The target is a phage tail assembly protein from a Pseudomonadota bacterium.

Target sequence: MFITETPEIEILEDKVRVKLAKPYSYAESGKTKFIDIPYMTTKQYRLLEMNEHSKSGEIEMFMTLTGMSENEIDLLSPADFVGCLGVISGFFLQLQTISQTYYTQSTALFLQRVQESLKA

Starting minibinder: SSKKEEIEDLIEDIESDLKEYKRQVKKAVKDYKDISKDDDDDEEKVRRLSAQLRVLIRLSRLLKKIIKKILRLIELLEEL

Here is the predicted structure of the unmutated complex.
């Protein structure tokens, strides 16, 4: 679940779309009304996990997942920045929730079987 | 045998880590919902979401630790 009432968040097949409350213009690109954040790839996840210790990690993470430069990120209204950060945080939360569901059940069953075999 | 005792100790260690992993994921879900519901200004929401992102990424490290212990367990079982 994403945390924002504003901006509006749209979940699409291959991405999450943030409908900006305050559109902006950046360089020669015309007016930006939406930020599309594709679902995170395994490569992106591994790179972000490796850089978790970096103090600049949050901005670099934002840039990596959105494709925005730091200068473009600075044009986002505070509410729109919160919306994007909420989507990004949601991706990691979903990953950990899925991992917890599948991995812990499989491992618990395996350990139970090992313990039972040791009693024989 | 001392090998069986080592295996049993490792199983307990893995079970403890699994419980902690499960607890931290559940807490992260609750914290994310709380950030959404709390009446904070945007600057405070940024700080809280950034801190939560760091926690969520660190949970992958805990999972990797558990995986390493499971691989060690399999190695010990093959020596029986």
């Amino acid at each position: 679940m994403f945390i924002t009432e504003t901006p509006e968040i749209e979940i699409l097949e291959d991405k999450v779309r943030v409908k900006l409350a305050k559109p902006y213009s950046y360089a020669e690109s015309g007016k930006t009304k939406f930020i599309d954040i594709p679902y995170m790839t395994t490569k992106q996840y591994r790179l972000l996990e490796m850089n978790e210790h970096s103090k600049s990690g949050e901005i670099e993470m934002f840039m990596t997942l959105t494709g925005m430069s730091e200068n473009e990120i600075d044009l986002l209204s505070p509410a729109d920045f919160v919306g994007c950060l909420g989507v990004i945080s949601g991706f990691f939360l979903q990953l950990q929730t899925i991992s917890q569901t599948y991995y812990t059940q499989s491992t618990a069953l395996f350990l139970q079987r090992v313990q039972e075999s040791l009693k024989a | 045998s001392s090998k069986k005792e080592e295996i049993e100790d490792l199983i307990e260690d893995i079970e403890s880590d699994l419980k902690e992993y499960k607890r931290q994921v559940k807490k992260a879900v609750k914290d994310y919902k709380d950030i959404s519901k709390d009446d904070d200004d945007d600057e405070e929401k940024v700080r809280r979401l950034s801190a939560q992102l760091r926690v969520l990424i660190r949970l992958s490290r805990l999972l990797k630790k558990i995986i390493k212990k499971i691989l060690r367990l399999i190695e010990l079982l093959e020596e029986l």

Every structure and binding outcome here comes from computed models of the interface, and none has been measured.

Hypothetically, would Y21L+S50K make this binder worse or better at binding? Its Y21 hydrogen-bonds to target Q96 and S99 and rests against Q100 and T104, while its S50 touches target E58.

Prediction: Neither, so the starting design remains the current lead. L21 keeps only target Q100, and K50 still meets target E58. The tyrosine's hydrogen bonds seem dispensable, unless the lysine offsets their loss.

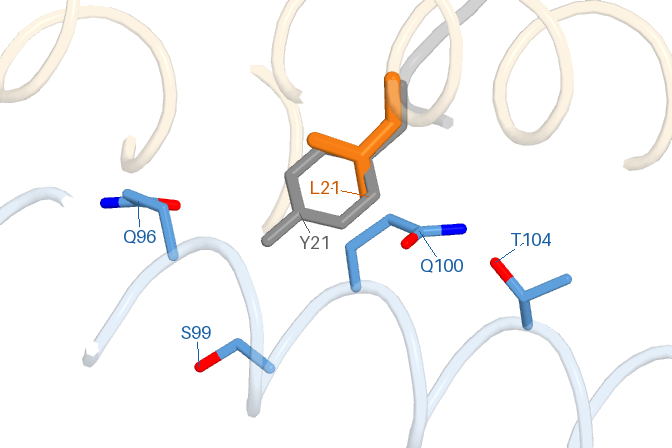
Y21L beside target Q96, S99, Q100 and T104, with the old side chain gray, the new one orange and target residues blue. Only one of the repeated predictions is pictured each time, with dashes for its possible hydrogen bonds; the description keeps to bonds found in a majority of the models.

Does L53R improve predicted recognition of the target? Binder L53, in the second helix, sits against target M61, I88 and F92.

Prediction: No, recognition worsens. R53 forms a salt bridge with target E58 and keeps M61 and F92, but loses I88. The bridge probably cannot repay the cost of placing a charge in a hydrophobic patch.

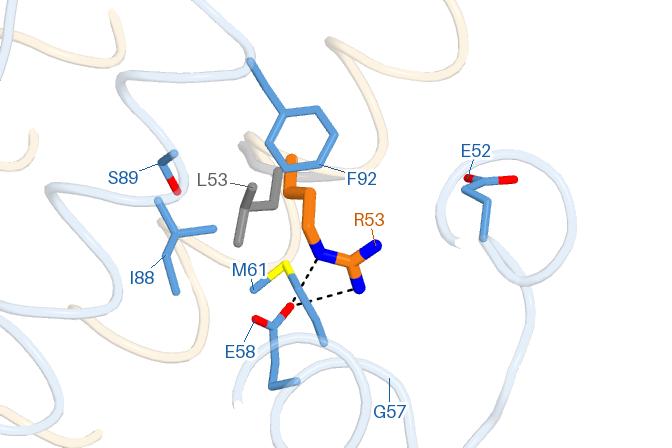
L53R among target E58, M61, I88 and F92.

Is E8M a swap I'd regret ordering, going by modelled binding? Binder E8, early in the first helix, only grazes target L118.

Prediction: Not really; binding is about unchanged. M8 lies against target Q115 and L118, and binder I7 also reaches L118. Extra contact at this edge of the interface apparently adds little, and the swap is not kept.

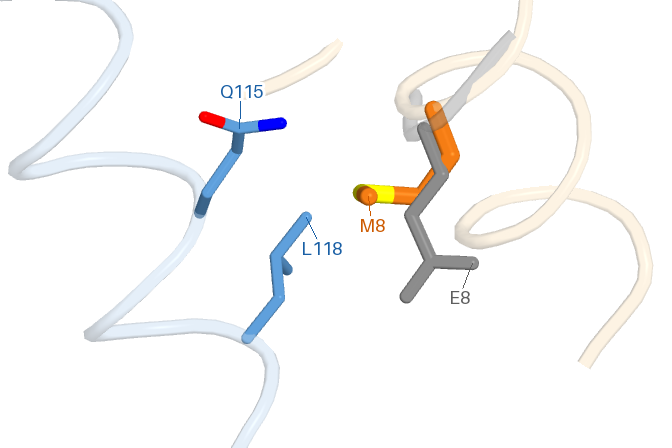
E8M next to target Q115 and L118.

Would you expect K45V+L63Y to push affinity up or down? In the binder's second helix, K45 leans on target V82 and L63 on target Y103.

Prediction: Down, by a lot. The binder can no longer be placed reliably on the target, so there are no new contacts to interpret. Valine's poor fit to helices or tyrosine's bulk could be responsible.

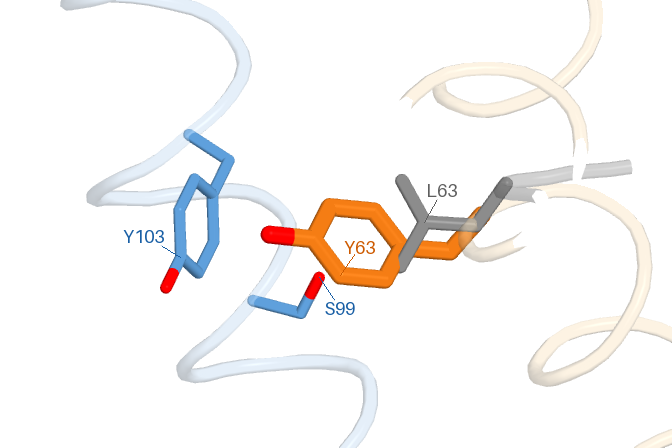
L63Y near target S99 and Y103.

In principle, would E15R+L59R+R61K weaken or strengthen computed binding? Binder E15 skims target L111 and Q115, and binder L59 touches target Q96. Binder R61 makes a salt bridge with target E52 and a hydrogen bond to H53.

Prediction: Neither, and the current lead stands. R15 hydrogen-bonds to target Q115 and R59 to target Q96, while K61 keeps the salt bridge but loses target H53. Binder Y21 and S60 give up their bonds to target Q96, so gains and losses may cancel.

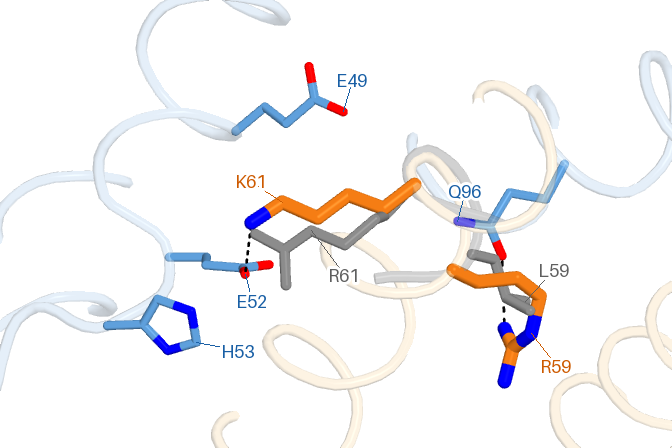
R61K and L59R with target E49, E52, H53 and Q96.

Does L56N confer better recognition in the model? Binder L56 nestles against target F92 and L93, and its backbone hydrogen-bonds to Q96.

Prediction: No; recognition is essentially unaffected, and leucine stays. N56 loses target L93 but retains F92 and the backbone bond. Those may be enough to let this site tolerate a neutral polar side chain.

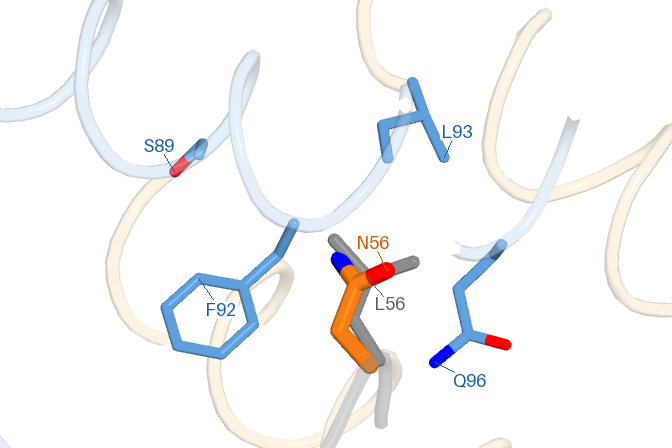
L56N beside target S89, F92, L93 and Q96.

Would I regret ordering I11V+S36M+R54K, as far as predicted binding goes? Binder I11 contacts target L111, V114 and Q115. Binder S36 hydrogen-bonds to the backbone of target I3, and binder R54 pairs with target E58 in a salt bridge.

Prediction: Probably; binding gets worse. V11 no longer reaches target V114, M36 trades target I3 for G86, and K54 finds no lasting partner. Each swap gives something up, so any of them could contribute.

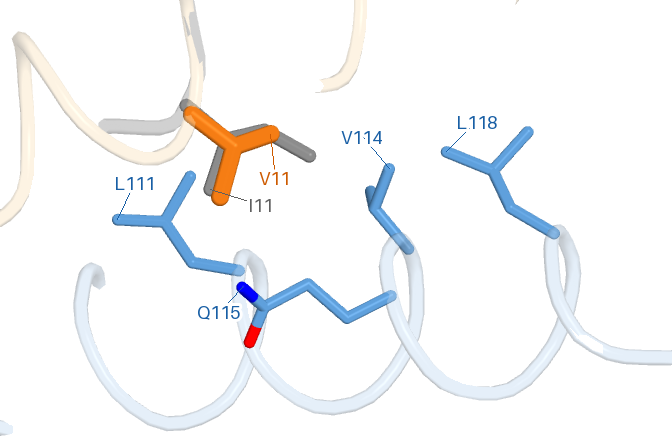
I11V with target L111, V114, Q115 and L118.

Which way does D41G+I74K move computed affinity? Binder D41 lies in the loop between the helices with no consistent target contact, and binder I74 rests on target F110.

Prediction: Up, and this design becomes the current lead. G41 stays clear of the target, and K74 still lies on target F110. Binder Y32, I35 and S36 gain contacts with target F2, while some with M1 and I3 disappear. Glycine may relax the turn and let nearby residues settle, but neither swap is tested alone.

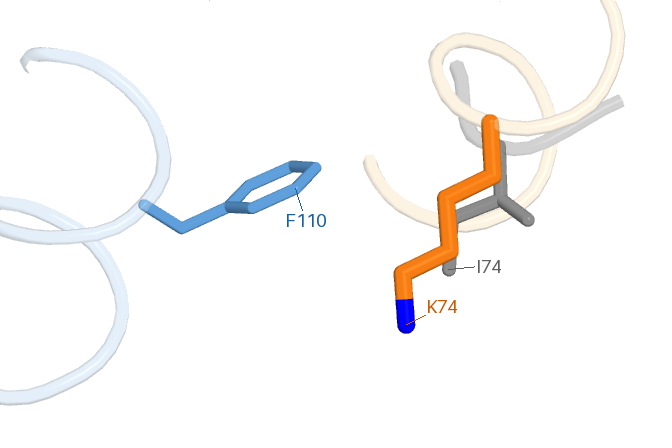
I74K against target F110.

Hypothetically, would V25Q+I57K+L59I make for a worse binder or a better one? Binder V25 touches target Q96 and Q100, binder I57 meets target E52, M61 and F92, and binder L59 touches target Q96.

Prediction: Better, and all three swaps join the current lead. Q25 keeps valine's partners and hydrogen-bonds to target T97. K57 leaves target M61 and F92, stays by E52 and bonds to the backbone of N51, while I59 only brushes target Q96. The new polar contacts plausibly help, though the credit cannot be divided.

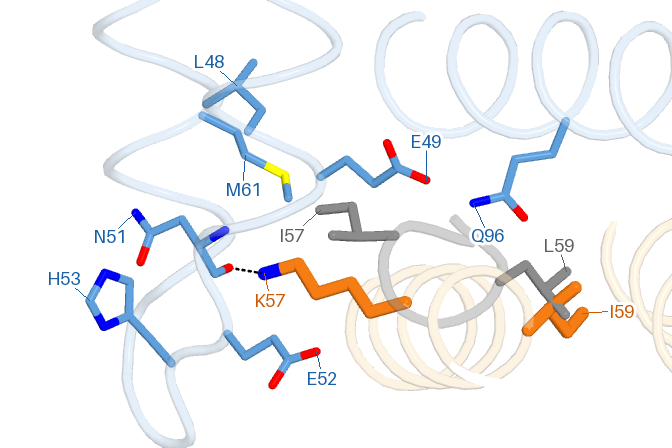
I57K and L59I near target N51, E52, M61 and Q96.

Is Y21T expected to improve recognition of the target? In the current lead, Y21 lies against target Q100 and hydrogen-bonds to its backbone.

Prediction: No, recognition worsens. T21 holds target Q100 only through a backbone hydrogen bond, and binder K4 and K57 lose their bonds to the target backbone. Since leucine is tolerated here in an earlier design, threonine's short reach or weaker helix preference is a likelier cause than the missing ring.

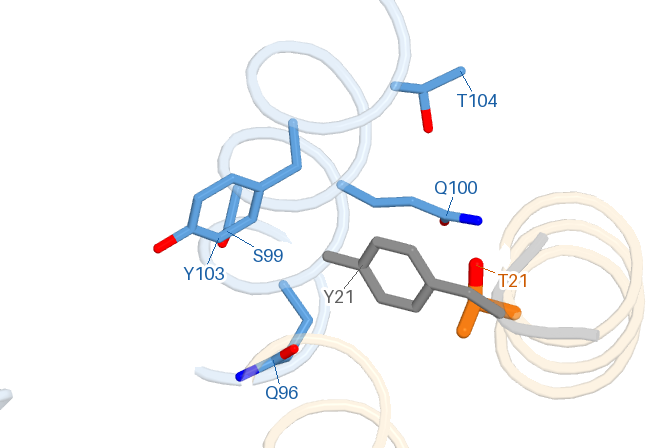
Y21T with target Q96, Q100, Y103 and T104.

Is L49K+L63V an order I'd regret, judging by computed binding? Binder L49 fits against target I3, L85 and G86, and binder L63 against target Y103.

Prediction: Very probably; binding gets much worse. No dependable bound arrangement emerges. Burying a lysine in that nonpolar patch is a reasonable suspect, but shortening binder residue 63 may also hurt.

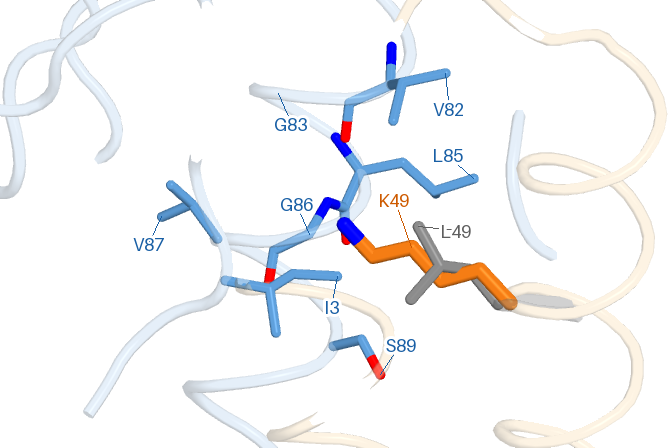
L49K laid onto the earlier design's pose, near target I3, V82, L85 and G86.

What is your view: does L18F+K45F raise or lower predicted affinity? Binder L18 touches target T107, and binder K45 touches target V82.

Prediction: It lowers affinity sharply. The binder's position becomes uncertain, so crowding by either ring is only a guess. Both designs that replace K45 fare badly, though each carries another swap.

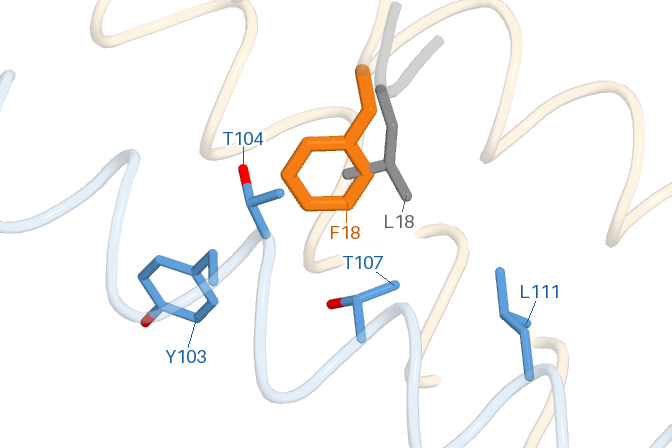
L18F beside target Y103, T104, T107 and L111.

Would E15H, in theory, leave binding worse or better? Binder E15 makes only glancing contact with target L111 and Q115.

Prediction: Neither better nor worse, so glutamate stays. H15 settles against target L111 with no other contacts changing. Together with the earlier arginine design, this suggests a permissive position at the rim.

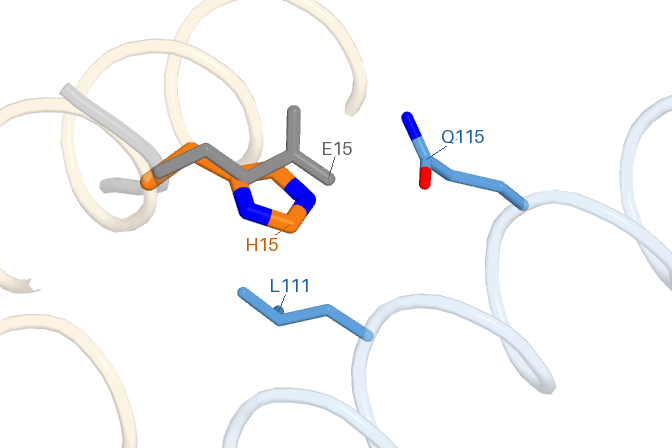
E15H next to target L111 and Q115.

Does Q25R confer improved recognition, as modelled? Binder Q25 sits among target Q96, T97 and Q100, hydrogen-bonding to T97.

Prediction: No, recognition worsens greatly. This swap alone leaves the model without a trustworthy placement for the binder. Valine and glutamine both fit here, so arginine is probably too long, or its charge too costly to bury.

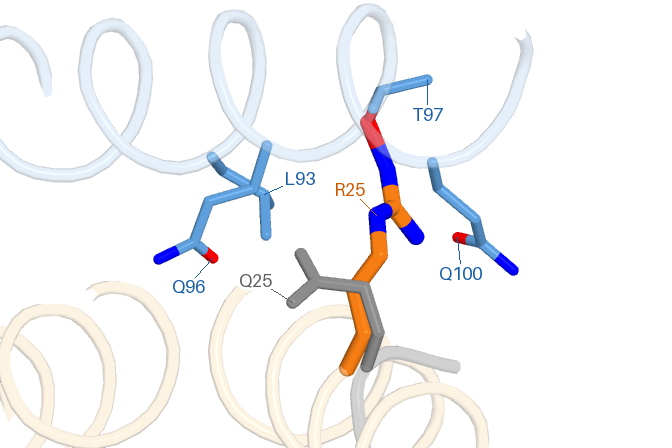
Q25R among target L93, Q96, T97 and Q100.

Would ordering I67E be cause for regret, in terms of expected binding? Binder I67, in the second helix, rests against target Y103.

Prediction: No, it improves binding, and the swap enters the current lead. E67 still contacts target Y103, which binder L18 now reaches too, and binder Y32 and I35 regain contacts with target F2. A small shift in seating may be responsible, since glutamate's own contacts do not explain the gain.

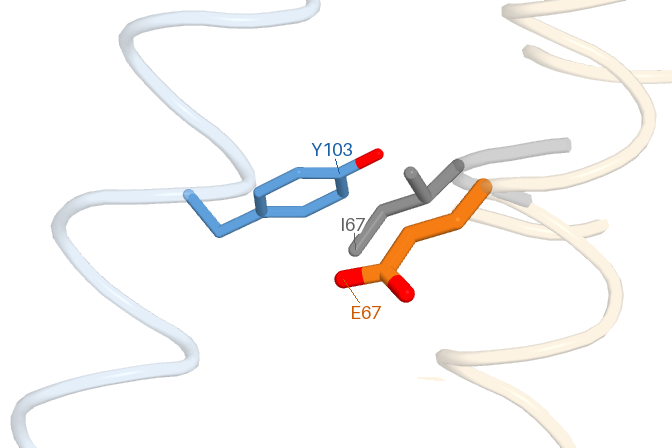
I67E beside target Y103.

Do you think S50R+E79Q sends modelled affinity up or down? Binder S50 now hydrogen-bonds to target E58, while E79, near the binder's end, has no regular partner on the target.

Prediction: Far down. The complex is too uncertain for its contacts to be read. S50R is the likelier cause because it sits in the interface. Lysine is tolerated there in an earlier design, so positive charge alone seems an insufficient explanation.

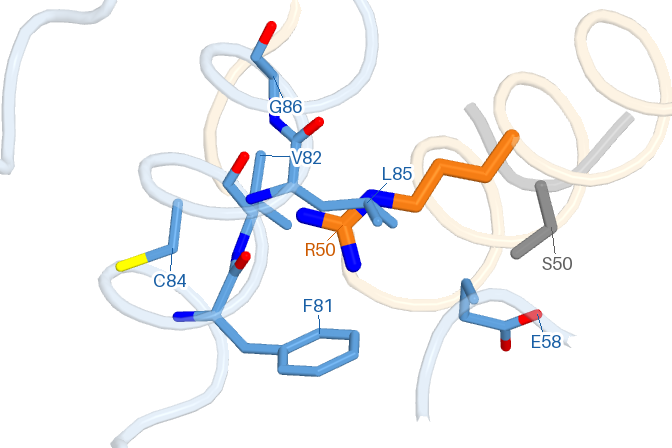
S50R laid onto the earlier design's pose, near target E58, F81 and L85.

Hypothetically, would the binder do worse or better with Q52D+E67R? Its Q52 lightly brushes target S89 and L93, and its E67 lies on target Y103.

Prediction: Much worse. D52 makes no stable contact, while R67 stays on target Y103. Binder L18 loses target Y103, binder K22 loses target Q100, and binder Q25 loses a hydrogen bond to target Q96. Aspartate may weaken the helix, or the charge reversal at 67 may disturb the fit.

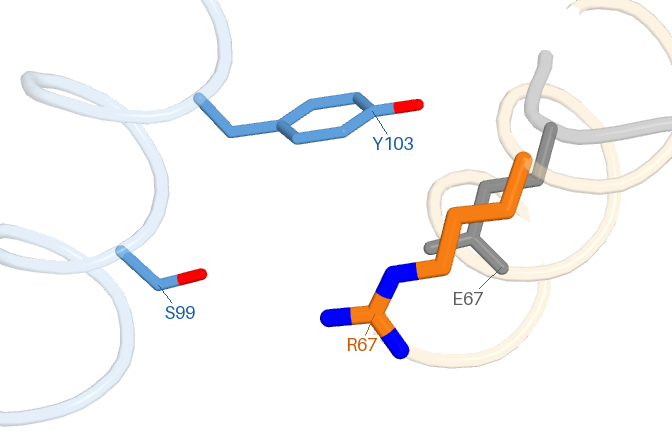
E67R near target S99 and Y103.

Does Y21M+Y32F+L63M enhance predicted recognition? Binder Y21 touches target Q100, and binder L63 touches target Y103. Binder Y32 lies against target F2, S89, G90 and L93 and hydrogen-bonds to the backbones of F2 and G86.

Prediction: No, recognition worsens, and the current lead is unchanged. Both methionines keep the old partners, but F32 loses target F2 and the backbone bonds. Binder L18, K22 and Q25 also shed contacts. The missing hydroxyl is a plausible cause, though this design does not isolate it.

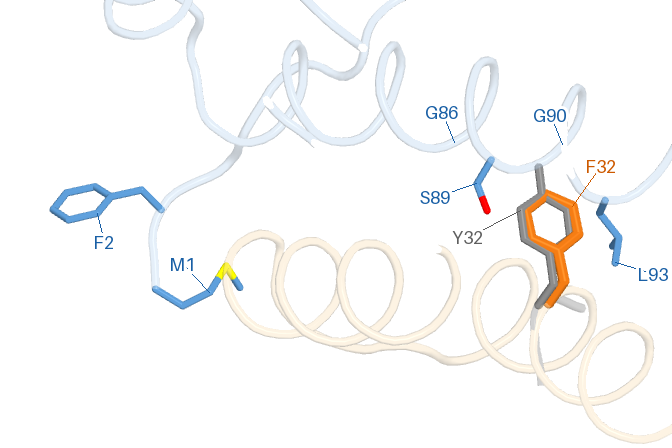
Y32F among target F2, G86, S89, G90 and L93.

The best design overall carries V25Q+D41G+I57K+L59I+I67E+I74K and is predicted to bind far better than the start, with a confidently modelled interface.

Final sequence: SSKKEEIEDLIEDIESDLKEYKRQQKKAVKDYKDISKDDDGDEEKVRRLSAQLRVLKRISRLLKKIEKKILRLKELLEEL

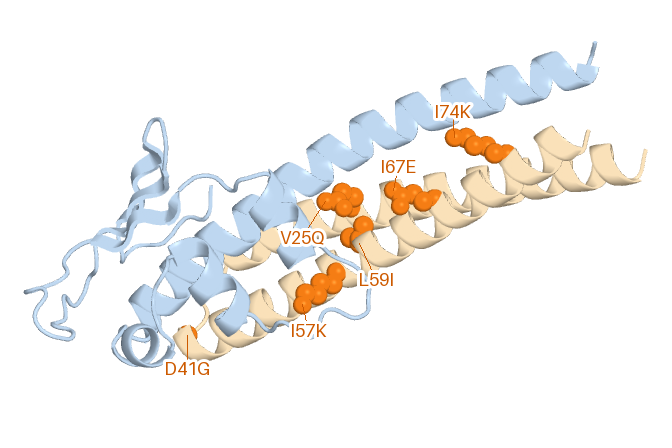
The whole final complex, with the target pale blue, the binder pale orange and side chains that differ from the start as orange spheres.

The predictions favor a binder whose two helices lay hydrophobic side chains along the target. Binder L49 covers target F2, L85 and G86, and binder L53 meets target M61. Farther along, binder L18 and L63 meet target Y103, and binder I11 reaches target L111 and V114. Among these, only L53 is tested alone, so the case for the others is less direct, as it is for keeping binder K45 against target V82.

Around that core, the models favor well-placed polar groups on the binder: tyrosine at 32 to bond with the target backbone, glutamine at 25 for target Q96 and T97, serine at 50 for target E58, and glutamate at 67 beside target Y103. Position 21 seems to need a sizeable side chain such as tyrosine or leucine. Binder G41, K57, I59 and K74 are, like Q25, supported as parts of improving combinations, while the swaps tried at 8, 15 and 56 change little.

The predictions argue most directly against arginine at 25 or 53 and threonine at 21. From combined swaps, they also advise caution with lysine at 49, arginine at 50 or 67, aspartate at 52, removing the hydroxyl at 32, and replacing binder L18, K45 or L63.